# A nanobody against a DUF3489 domain

A glutamine on one of the helices is the most distinctive residue of this site: the starting nanobody met it with both side-chain packing and backbone hydrogen bonds. The target was a DUF3489 domain-containing protein from Comamonadaceae, possibly one domain of a longer chain, and the binder was a 118-residue VHH. All structures and outcomes here are computational predictions, not experimental measurements.

Target sequence: MVKRVKPAPAQTPEITTTKQSQLITLLRSAAGASMEQMMALTGWQPHTVRGMLSGSLRKRLGLDVQCQRVDGVHLYRIVEAAAA

Starting nanobody: QVQLQESGGGLVQAGGSLRLSCAASGTDEPLFYSGWYRQAPGKERELVAGILGRAAPNYADSVKSRFTISRDNAKNTVYLQMNSLKPEDTAVYYCAAFYGRDLHDVYWGQGTQVTVSS

This is the structural model for those sequences.
Amino acid sequence: MVKRVKPAPAQTPEITTTKQSQLITLLRSAAGASMEQMMALTGWQPHTVRGMLSGSLRKRLGLDVQCQRVDGVHLYRIVEAAAA
Amino acid sequence: QVQLQESGGGLVQAGGSLRLSCAASGTDEPLFYSGWYRQAPGKERELVAGILGRAAPNYADSVKSRFTISRDNAKNTVYLQMNSLKPEDTAVYYCAAFYGRDLHDVYWGQGTQVTVSS
């Protein structure tokens, strides 16, 4: 009996996504970003933006993405490490 | 209050070109993000092209190499140069922008119709 093994999906493309880079730039701004702004920048639905924040930015890149509520708006920011 | 006004739409034959403009008024704040979106009948609005700060523009795959987004900060205006137009580019085109610092809304224009005939 021959078992078939599905191909591993893990390719490591060297392609840096422009949307990921621009999202990081937006989140590093002093004002941060609302979900609406991130959706406009990327063209993504909210769940895809959240997946990018949690999976790629937080887990894979180790970025400290915080969410704070200001005047009824959830604002997301990348918190930079304090300068030594 | 920020107002965005698109212009430059119209009817064009396939293979032709159009240049869309989006003029901003009602603020002295510098543009932080500006983008072009389109919506064809019965379809969801999609991102066509965007510029964040000084970063390289971002384009939808369907328009890469054919469309170019640019802006003129002195005129507070964003452009979309559309070359090699196809009938599937037919849509209402909207510009959007948001500004830095304390403005967290996205501002939208009213749209301009682009119709590409075969």
């Amino acid at each position: 009996m021959v078992k078939r093994v599905k191909p591993a999906p893990a390719q490591t493309p060297e392609i840096t996504t422009t949307k990921q880079s621009q999202l990081i730039t937006l989140l590093r701004s002093a004002a941060g970003a609302s979900m609406e702004q991130m959706m406009a920048l990327t063209g993504w639905q909210p769940h895809t933006v959240r997946g990018m924040l949690s999976g790629s930015l937080r887990k894979r890149l180790g970025l400290d993405v915080q969410c704070q509520r200001v005047d009824g708006v959830h604002l997301y920011r990348i918190v930079e490490a304090a300068a030594a | 209050q920020v107002q965005l006004q698109e212009s430059g739409g119209g009817l064009v034959q396939a293979g032709g070109s159009l240049r869309l403009s989006c003029a901003a008024s009602g603020t002295d704040e510098p543009l932080f993000y500006s983008g072009w979106y389109r919506q064809a009948p019965g379809k969801e609005r999609e991102l066509v092209a965007g510029i964040l700060g000084r970063a390289a523009p971002n384009y939808a795959d369907s328009v890469k190499s054919r469309f170019t987004i640019s802006r003129d900060n002195a005129k507070n205006t964003v452009y979309l140069q559309m070359n090699s137009l196809k009938p599937e580019d037919t849509a209402v085109y909207y510009c959007a922008a948001f500004y830095g610092r304390d403005l967290h809304d996205v501002y939208w224009g009213q749209g301009t119709q682009v119709t590409v005939s075969s």

Residues are numbered sequentially along each chain, without an antibody numbering scheme. The glutamine is the target's Q37, which shares a helix with E36, A40 and L41. Another helix contributes Q22, T25 and L26, a loop runs from S29 to S34, and the strand edge carries V70, V73 and L75, with D71 in a loop between the valines. Every mutation was in the nanobody, and each candidate was built on and compared with the best design so far, called the parent.

## Around the target's L26 and Q37

The first candidate combined F to D at position 32 in CDR1 with F to T at position 98 in CDR3. F32 had rested on the target's L26 and S29, and F98 on L26 and Q37. The modelled interaction got much weaker, and no reliable binding pose emerged. Replacing both rings with small polar groups probably left the hydrophobic L26 poorly covered, though the two effects could not be separated.

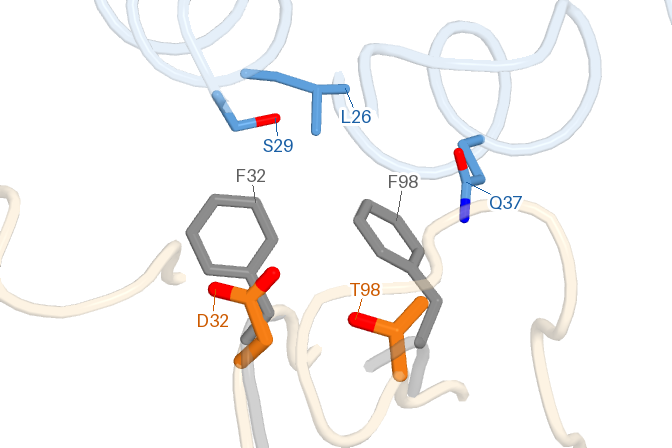
F to D at position 32 and F to T at position 98, overlaid on the parent's pose, with old side chains in gray, new ones in orange and the target's L26, S29 and Q37 in blue. These views use one predicted model apiece and draw its polar contacts as dashes; a bond that most other predictions lack is treated as absent in the text.

Next came P to T at position 57 in CDR2, together with V to T at position 106 in CDR3. P57 had only grazed the target's Q22, whereas V106 lay against E36, Q37 and A40. This candidate came out far behind in the prediction and could not be placed with confidence. Threonine is shaped like valine but swaps a methyl for a hydroxyl, which may be costly to bury. Losing the proline could also have loosened CDR2.

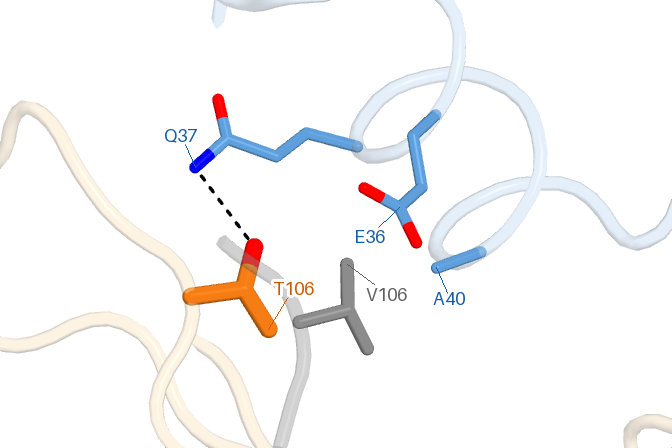
V to T at position 106, beside the target's E36, Q37 and A40.

G to E at position 100 altered a CDR3 residue that had no consistent contact with the target. The prediction came out about level, and the parent was kept. The glutamate just brushed the target's S29 and A31. The binder's L103 gained packing on A31, G32 and Q37, while its H104 lost backbone hydrogen bonds to S34 and Q37, so gains and losses may have cancelled.

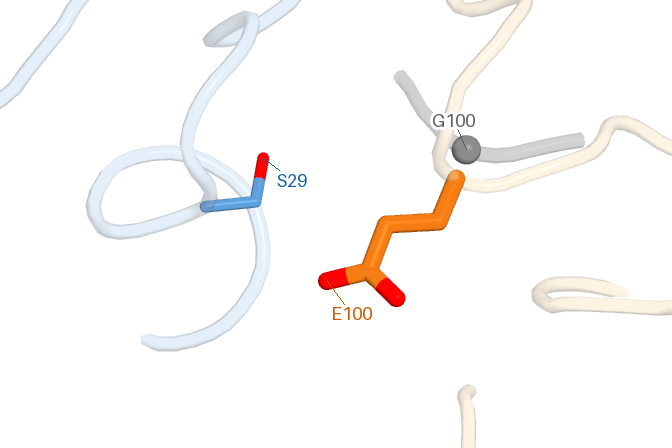
G to E at position 100, with the target's S29.

F to L at position 98 was then tried alone, replacing the ring that lay on the target's L26 and Q37. The modelled interaction weakened sharply, leaving no dependable pose. Since leucine is also hydrophobic, the position seemed to need the reach or flat face of an aromatic ring as well.

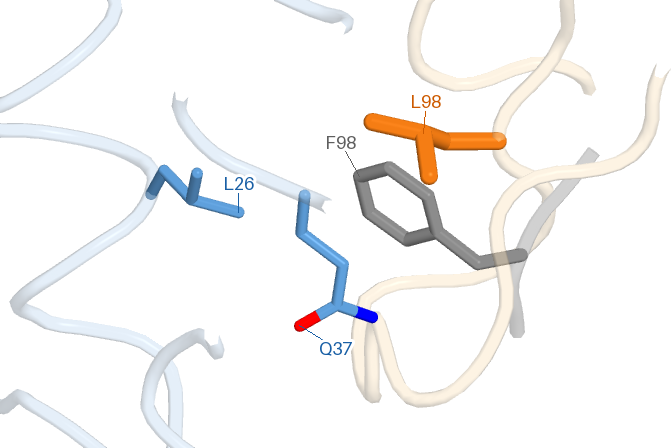
F to L at position 98, next to the target's L26 and Q37.

## Along the target's A40, L41 and Q22

One candidate paired Y to A at position 33 in CDR1 with H to T at position 104 in CDR3. Y33 had packed against the target's A40 and L41 and hydrogen-bonded to the A40 backbone. H104 had touched L75 and bonded through its own backbone to S34 and Q37. In the prediction the pair fell far behind, with no convincing pose. Alanine can supply neither the ring nor the hydroxyl of tyrosine, and the branched threonine may have disturbed the CDR3 backbone. Either could account for the loss.

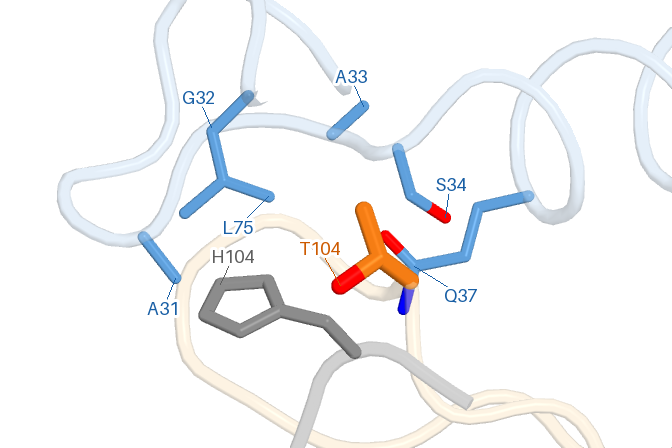
H to T at position 104, overlaid on the parent's pose near the target's S34, Q37 and L75.

G to K at position 50 put a long, charged side chain in CDR2, where glycine had made only slight contact with the target's Q22. The modelled interaction became far weaker, and the binder found no settled position. There was probably too little room for lysine, and the target's nearby K19 may have repelled it.

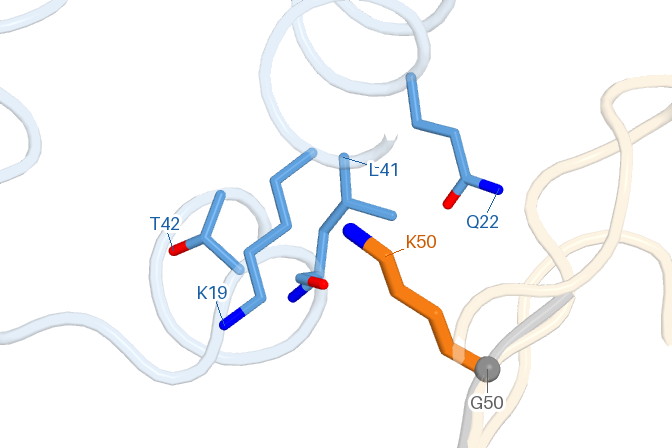
G to K at position 50, overlaid on the parent's pose among the target's K19, Q22, L41 and T42.

## The target's S29 to S34 loop and its surroundings

F to R at position 32 was combined with L to P at position 103. The phenylalanine had covered the target's L26 and S29, and the backbone of L103 had hydrogen-bonded to Q37. This candidate came out ahead in the prediction and became the parent. R32 formed hydrogen bonds to the target's S29 and to the backbone of its G32. P103 only skimmed Q37, and the binder's H104 lost its packing on L75. Arginine may suit the exposed polar groups of this loop, and proline may have stiffened CDR3, but neither mutation was tested alone.

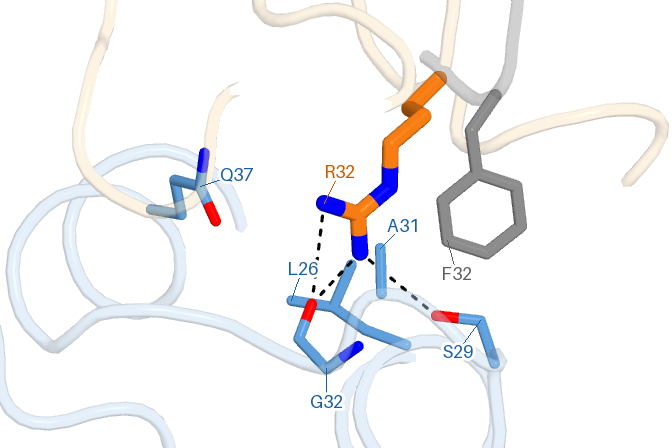
F to R at position 32, with the target's L26, S29, A31, G32 and Q37.

The following candidate carried R to H at position 32 and H to L at position 104. In the new parent, R32 bonded to the target's S29 and G32, and H104 leaned on V73. The modelled interaction got weaker. H32 lost both hydrogen bonds and hardly reached L26, while L104 kept the packing on V73. The contacts suggested that histidine was too short for the loop, although the leucine may have contributed.

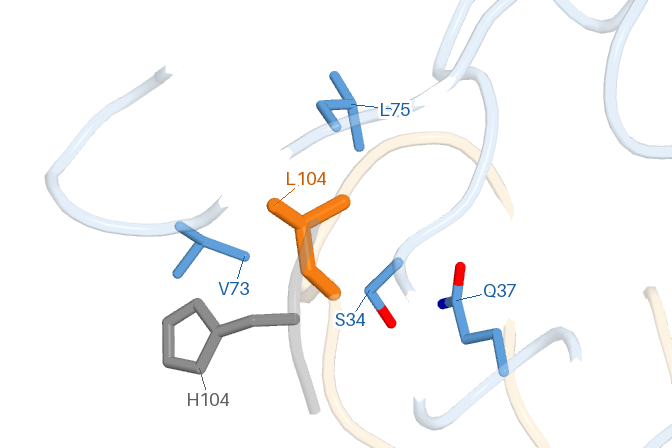
H to L at position 104, with the target's S34, Q37, V73 and L75.

D to N at position 102 neutralized a CDR3 residue that had no steady partner on the target. The candidate landed far behind in the prediction, without a trustworthy pose. The contacts did not explain this. The aspartate may have helped hold the loop's own shape.

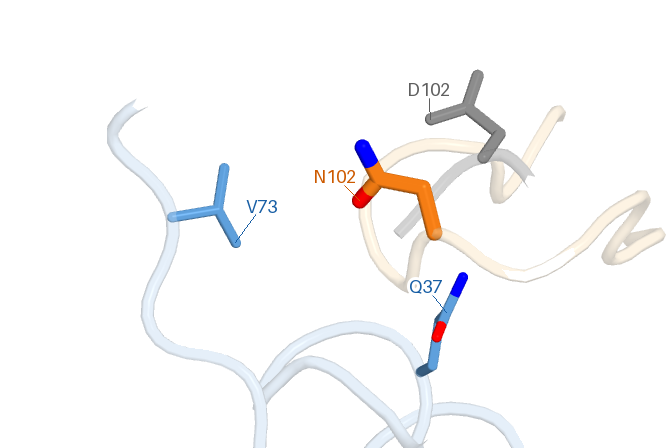
D to N at position 102, overlaid on the parent's pose near the target's Q37 and V73.

R to A at position 32 came with F to Y at position 98. These replaced the hydrogen-bond partner of the target's S29 and G32 and the ring on L26 and Q37. The result was a much weaker modelled interaction. A32 made no lasting contact, Y98 still packed on L26 and Q37, and the binder's V106 lost its packing on A40. The missing arginine bonds were a plausible cause, but the added hydroxyl could also have nudged CDR3 out of place.

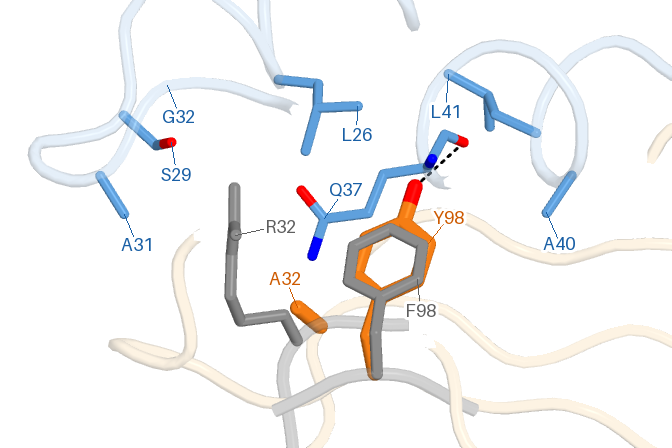
R to A at position 32 and F to Y at position 98, with the target's L26, S29, G32, Q37 and A40.

N to Q at position 58 and D to E at position 102 each lengthened a side chain by one methylene. N58, in CDR2, had lightly touched the target's T18, K19 and Q22, and D102 had no regular contact. The prediction put this candidate far behind and gave it no secure pose. Lost contacts offered little explanation. Together with the asparagine result, it hinted that position 102 needed both the length and the charge of aspartate, though the mutation at 58 clouded that reading.

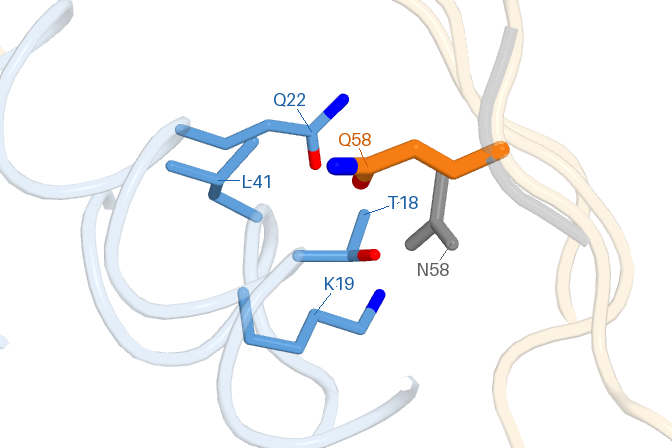
N to Q at position 58, overlaid on the parent's pose by the target's T18, K19, Q22 and L41.

## The target's helical face

D to R at position 105 reversed a charge in CDR3. The aspartate had bonded through its backbone to the target's Q37, and in the starting design it had sat close to the acidic E36. The modelled interaction got stronger, and this candidate took over as the parent. R105 kept the backbone bond and showed no new salt bridge. The gain therefore probably came from relieving repulsion and placing positive charge in the neighborhood of E36.

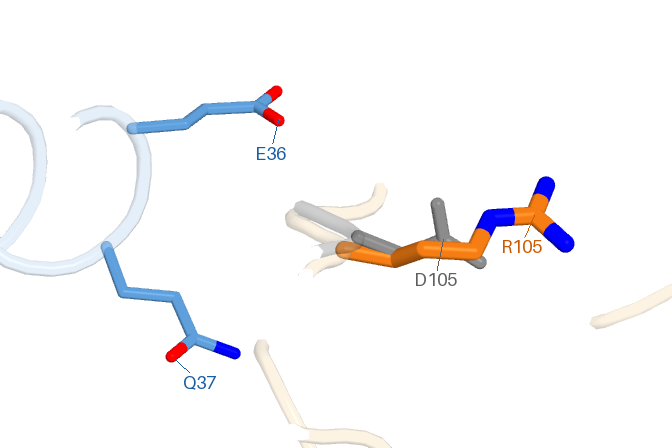
D to R at position 105, beside the target's E36 and Q37.

Y to L at position 33 replaced the tyrosine that packed on the target's A40 and L41 and bonded to the A40 backbone. On its own, this mutation put the design far behind in the prediction, with no reliable pose. As with the earlier alanine, an aliphatic side chain apparently could not stand in for the broad ring and its hydroxyl.

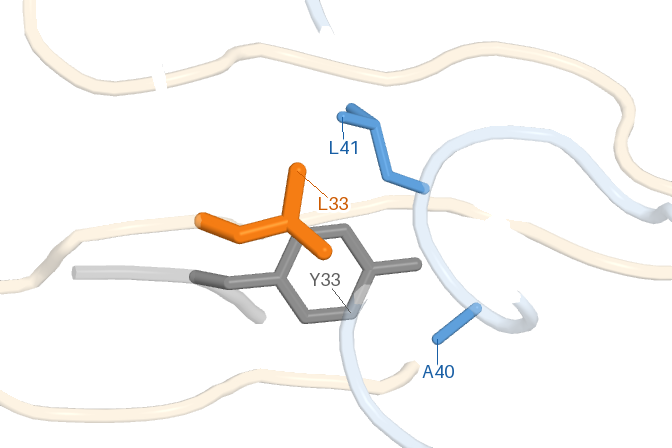
Y to L at position 33, against the target's A40 and L41.

L to P at position 52 was tried with P to A at position 103. L52, in CDR2, had nestled among the target's Q22, T25, L26 and L41. In this parent P103 packed on A31 and L75 and made backbone hydrogen bonds with S34 and Q37. The modelled interaction weakened greatly, and the nanobody moved to a different pose, with P52 on the target's L75 and A103 just grazing M39 and P46. Changing two well-connected residues at once probably removed too much support for the original arrangement.

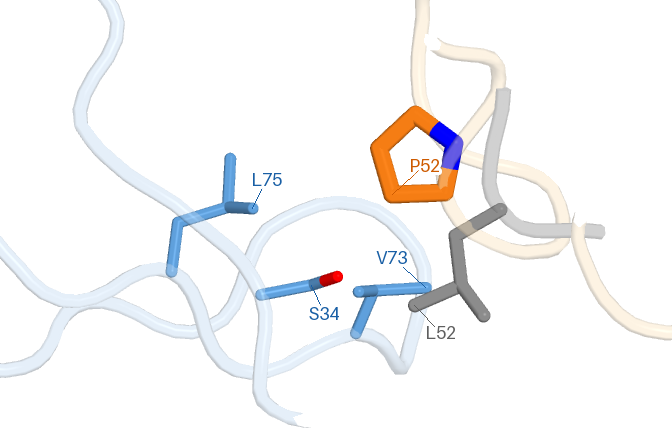
L to P at position 52, with the parent laid onto the new pose and the target's S34, V73 and L75 drawn.

Another candidate joined L to F at position 52 with V to H at position 106. The leucine had contacted the target's Q22, T25, L26 and L41, and the valine E36, Q37 and A40. It came out behind by a wide margin in the prediction, and no pose was convincing. Both replacements were bulkier, so crowding at one or both spots was a likely cause.

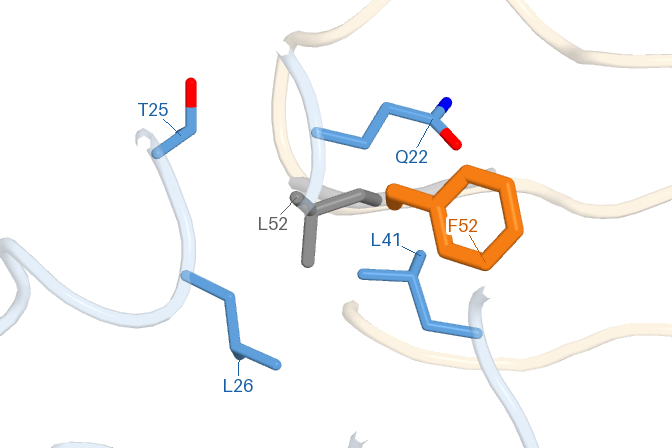
L to F at position 52, overlaid on the parent's pose among the target's Q22, T25, L26 and L41.

## From the target's loop to its strand edge

R to G at position 32 was paired with P to N at position 103. R32 had bonded to the target's S29 and G32, while P103 touched A31 and L75 and made backbone bonds with S34 and Q37. The modelled interaction was far weaker and lacked a stable placement. Glycine removed the hydrogen-bonding side chain and both mutations freed the backbone, so lost bonds and floppier loops may each have played a part.

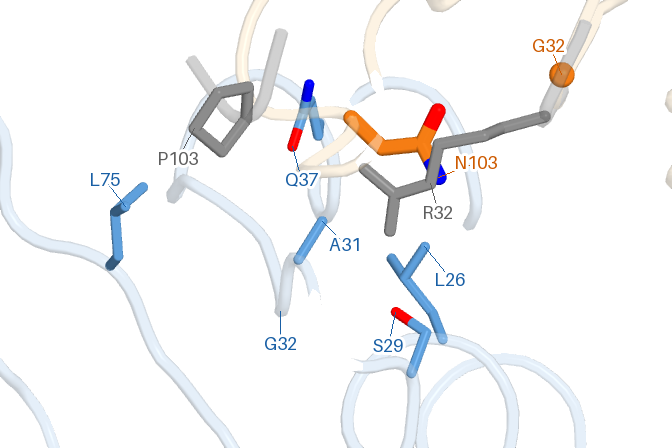
R to G at position 32 and P to N at position 103, overlaid on the parent's pose with the target's S29, A31, G32, Q37 and L75.

G to E at position 100 returned, this time with H to K at position 104. G100 had just brushed the target's A31, and H104 had packed on V73 and bonded through its backbone to S34. The candidate came out ahead in the prediction, and both mutations were kept. K104 preserved those contacts, added packing on V70 and formed a salt bridge with D71, while E100 still only grazed A31. The binder's P103 gained a further backbone bond to S34, and R32 traded its bonds to S29 and G32 for one to the T25 backbone. Lysine probably suits this edge because its carbon chain can lie on the valines while its amine reaches the aspartate. It was the likelier source of the gain, but the glutamate had been tested alone, with no clear effect, only in an earlier parent.

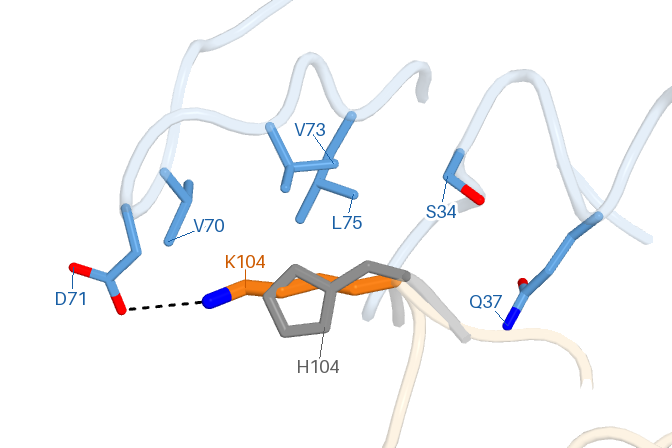
H to K at position 104, with the target's S34, Q37, V70, D71, V73 and L75.

## What the target wants from a binder

That candidate was the best design overall. It differed from the start at R32, E100, P103, K104 and R105, came out far ahead of it in the prediction, and had a confidently modelled interface.

Final nanobody: QVQLQESGGGLVQAGGSLRLSCAASGTDEPLRYSGWYRQAPGKERELVAGILGRAAPNYADSVKSRFTISRDNAKNTVYLQMNSLKPEDTAVYYCAAFYERDPKRVYWGQGTQVTVSS

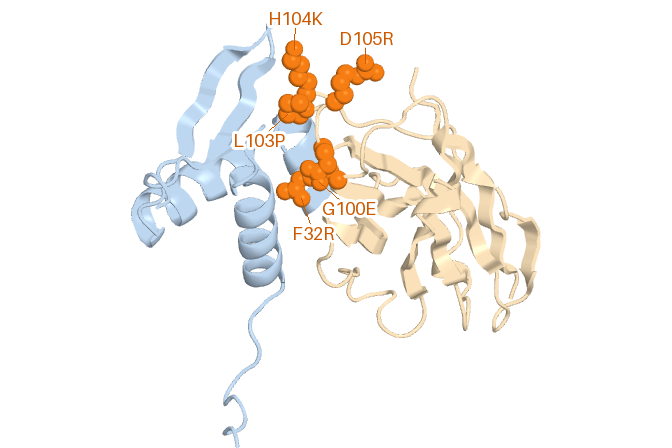
The final complex, with the target in pale blue, the binder in pale orange and the side chains that differ from the start as orange spheres.

The predictions favored a closely fitted hydrophobic center on the target's helices. The binder's F98 covered L26 and Q37, and its Y33 covered A40 and L41. Both appeared to need an aromatic ring, since leucine at either position greatly weakened the modelled interaction. The binder's L52 and V106 seemed best left as compact aliphatic residues, though they were only changed in pairs of mutations. Three framework residues also took part and were never varied: Y37 on the target's A40, L47 on G43 and E44 on Q45.

Around that center, the predictions favored a CDR3 whose backbone at positions 102 to 105 bonded to the target's S34 and Q37, with proline at 103. They also favored long, basic side chains at the rim: arginine at 105 near the acidic E36, lysine at 104 reaching across V70 and V73 to D71, and arginine at 32 finding hydrogen-bond partners between T25 and G32.

The predictions argued against an acid near the target's E36, a long charged residue in place of the binder's G50, and short side chains at position 32, although those were always tested with a second mutation. They also argued against replacing the binder's D102, where even asparagine was predicted to be very costly despite the residue having no steady target contact at the time.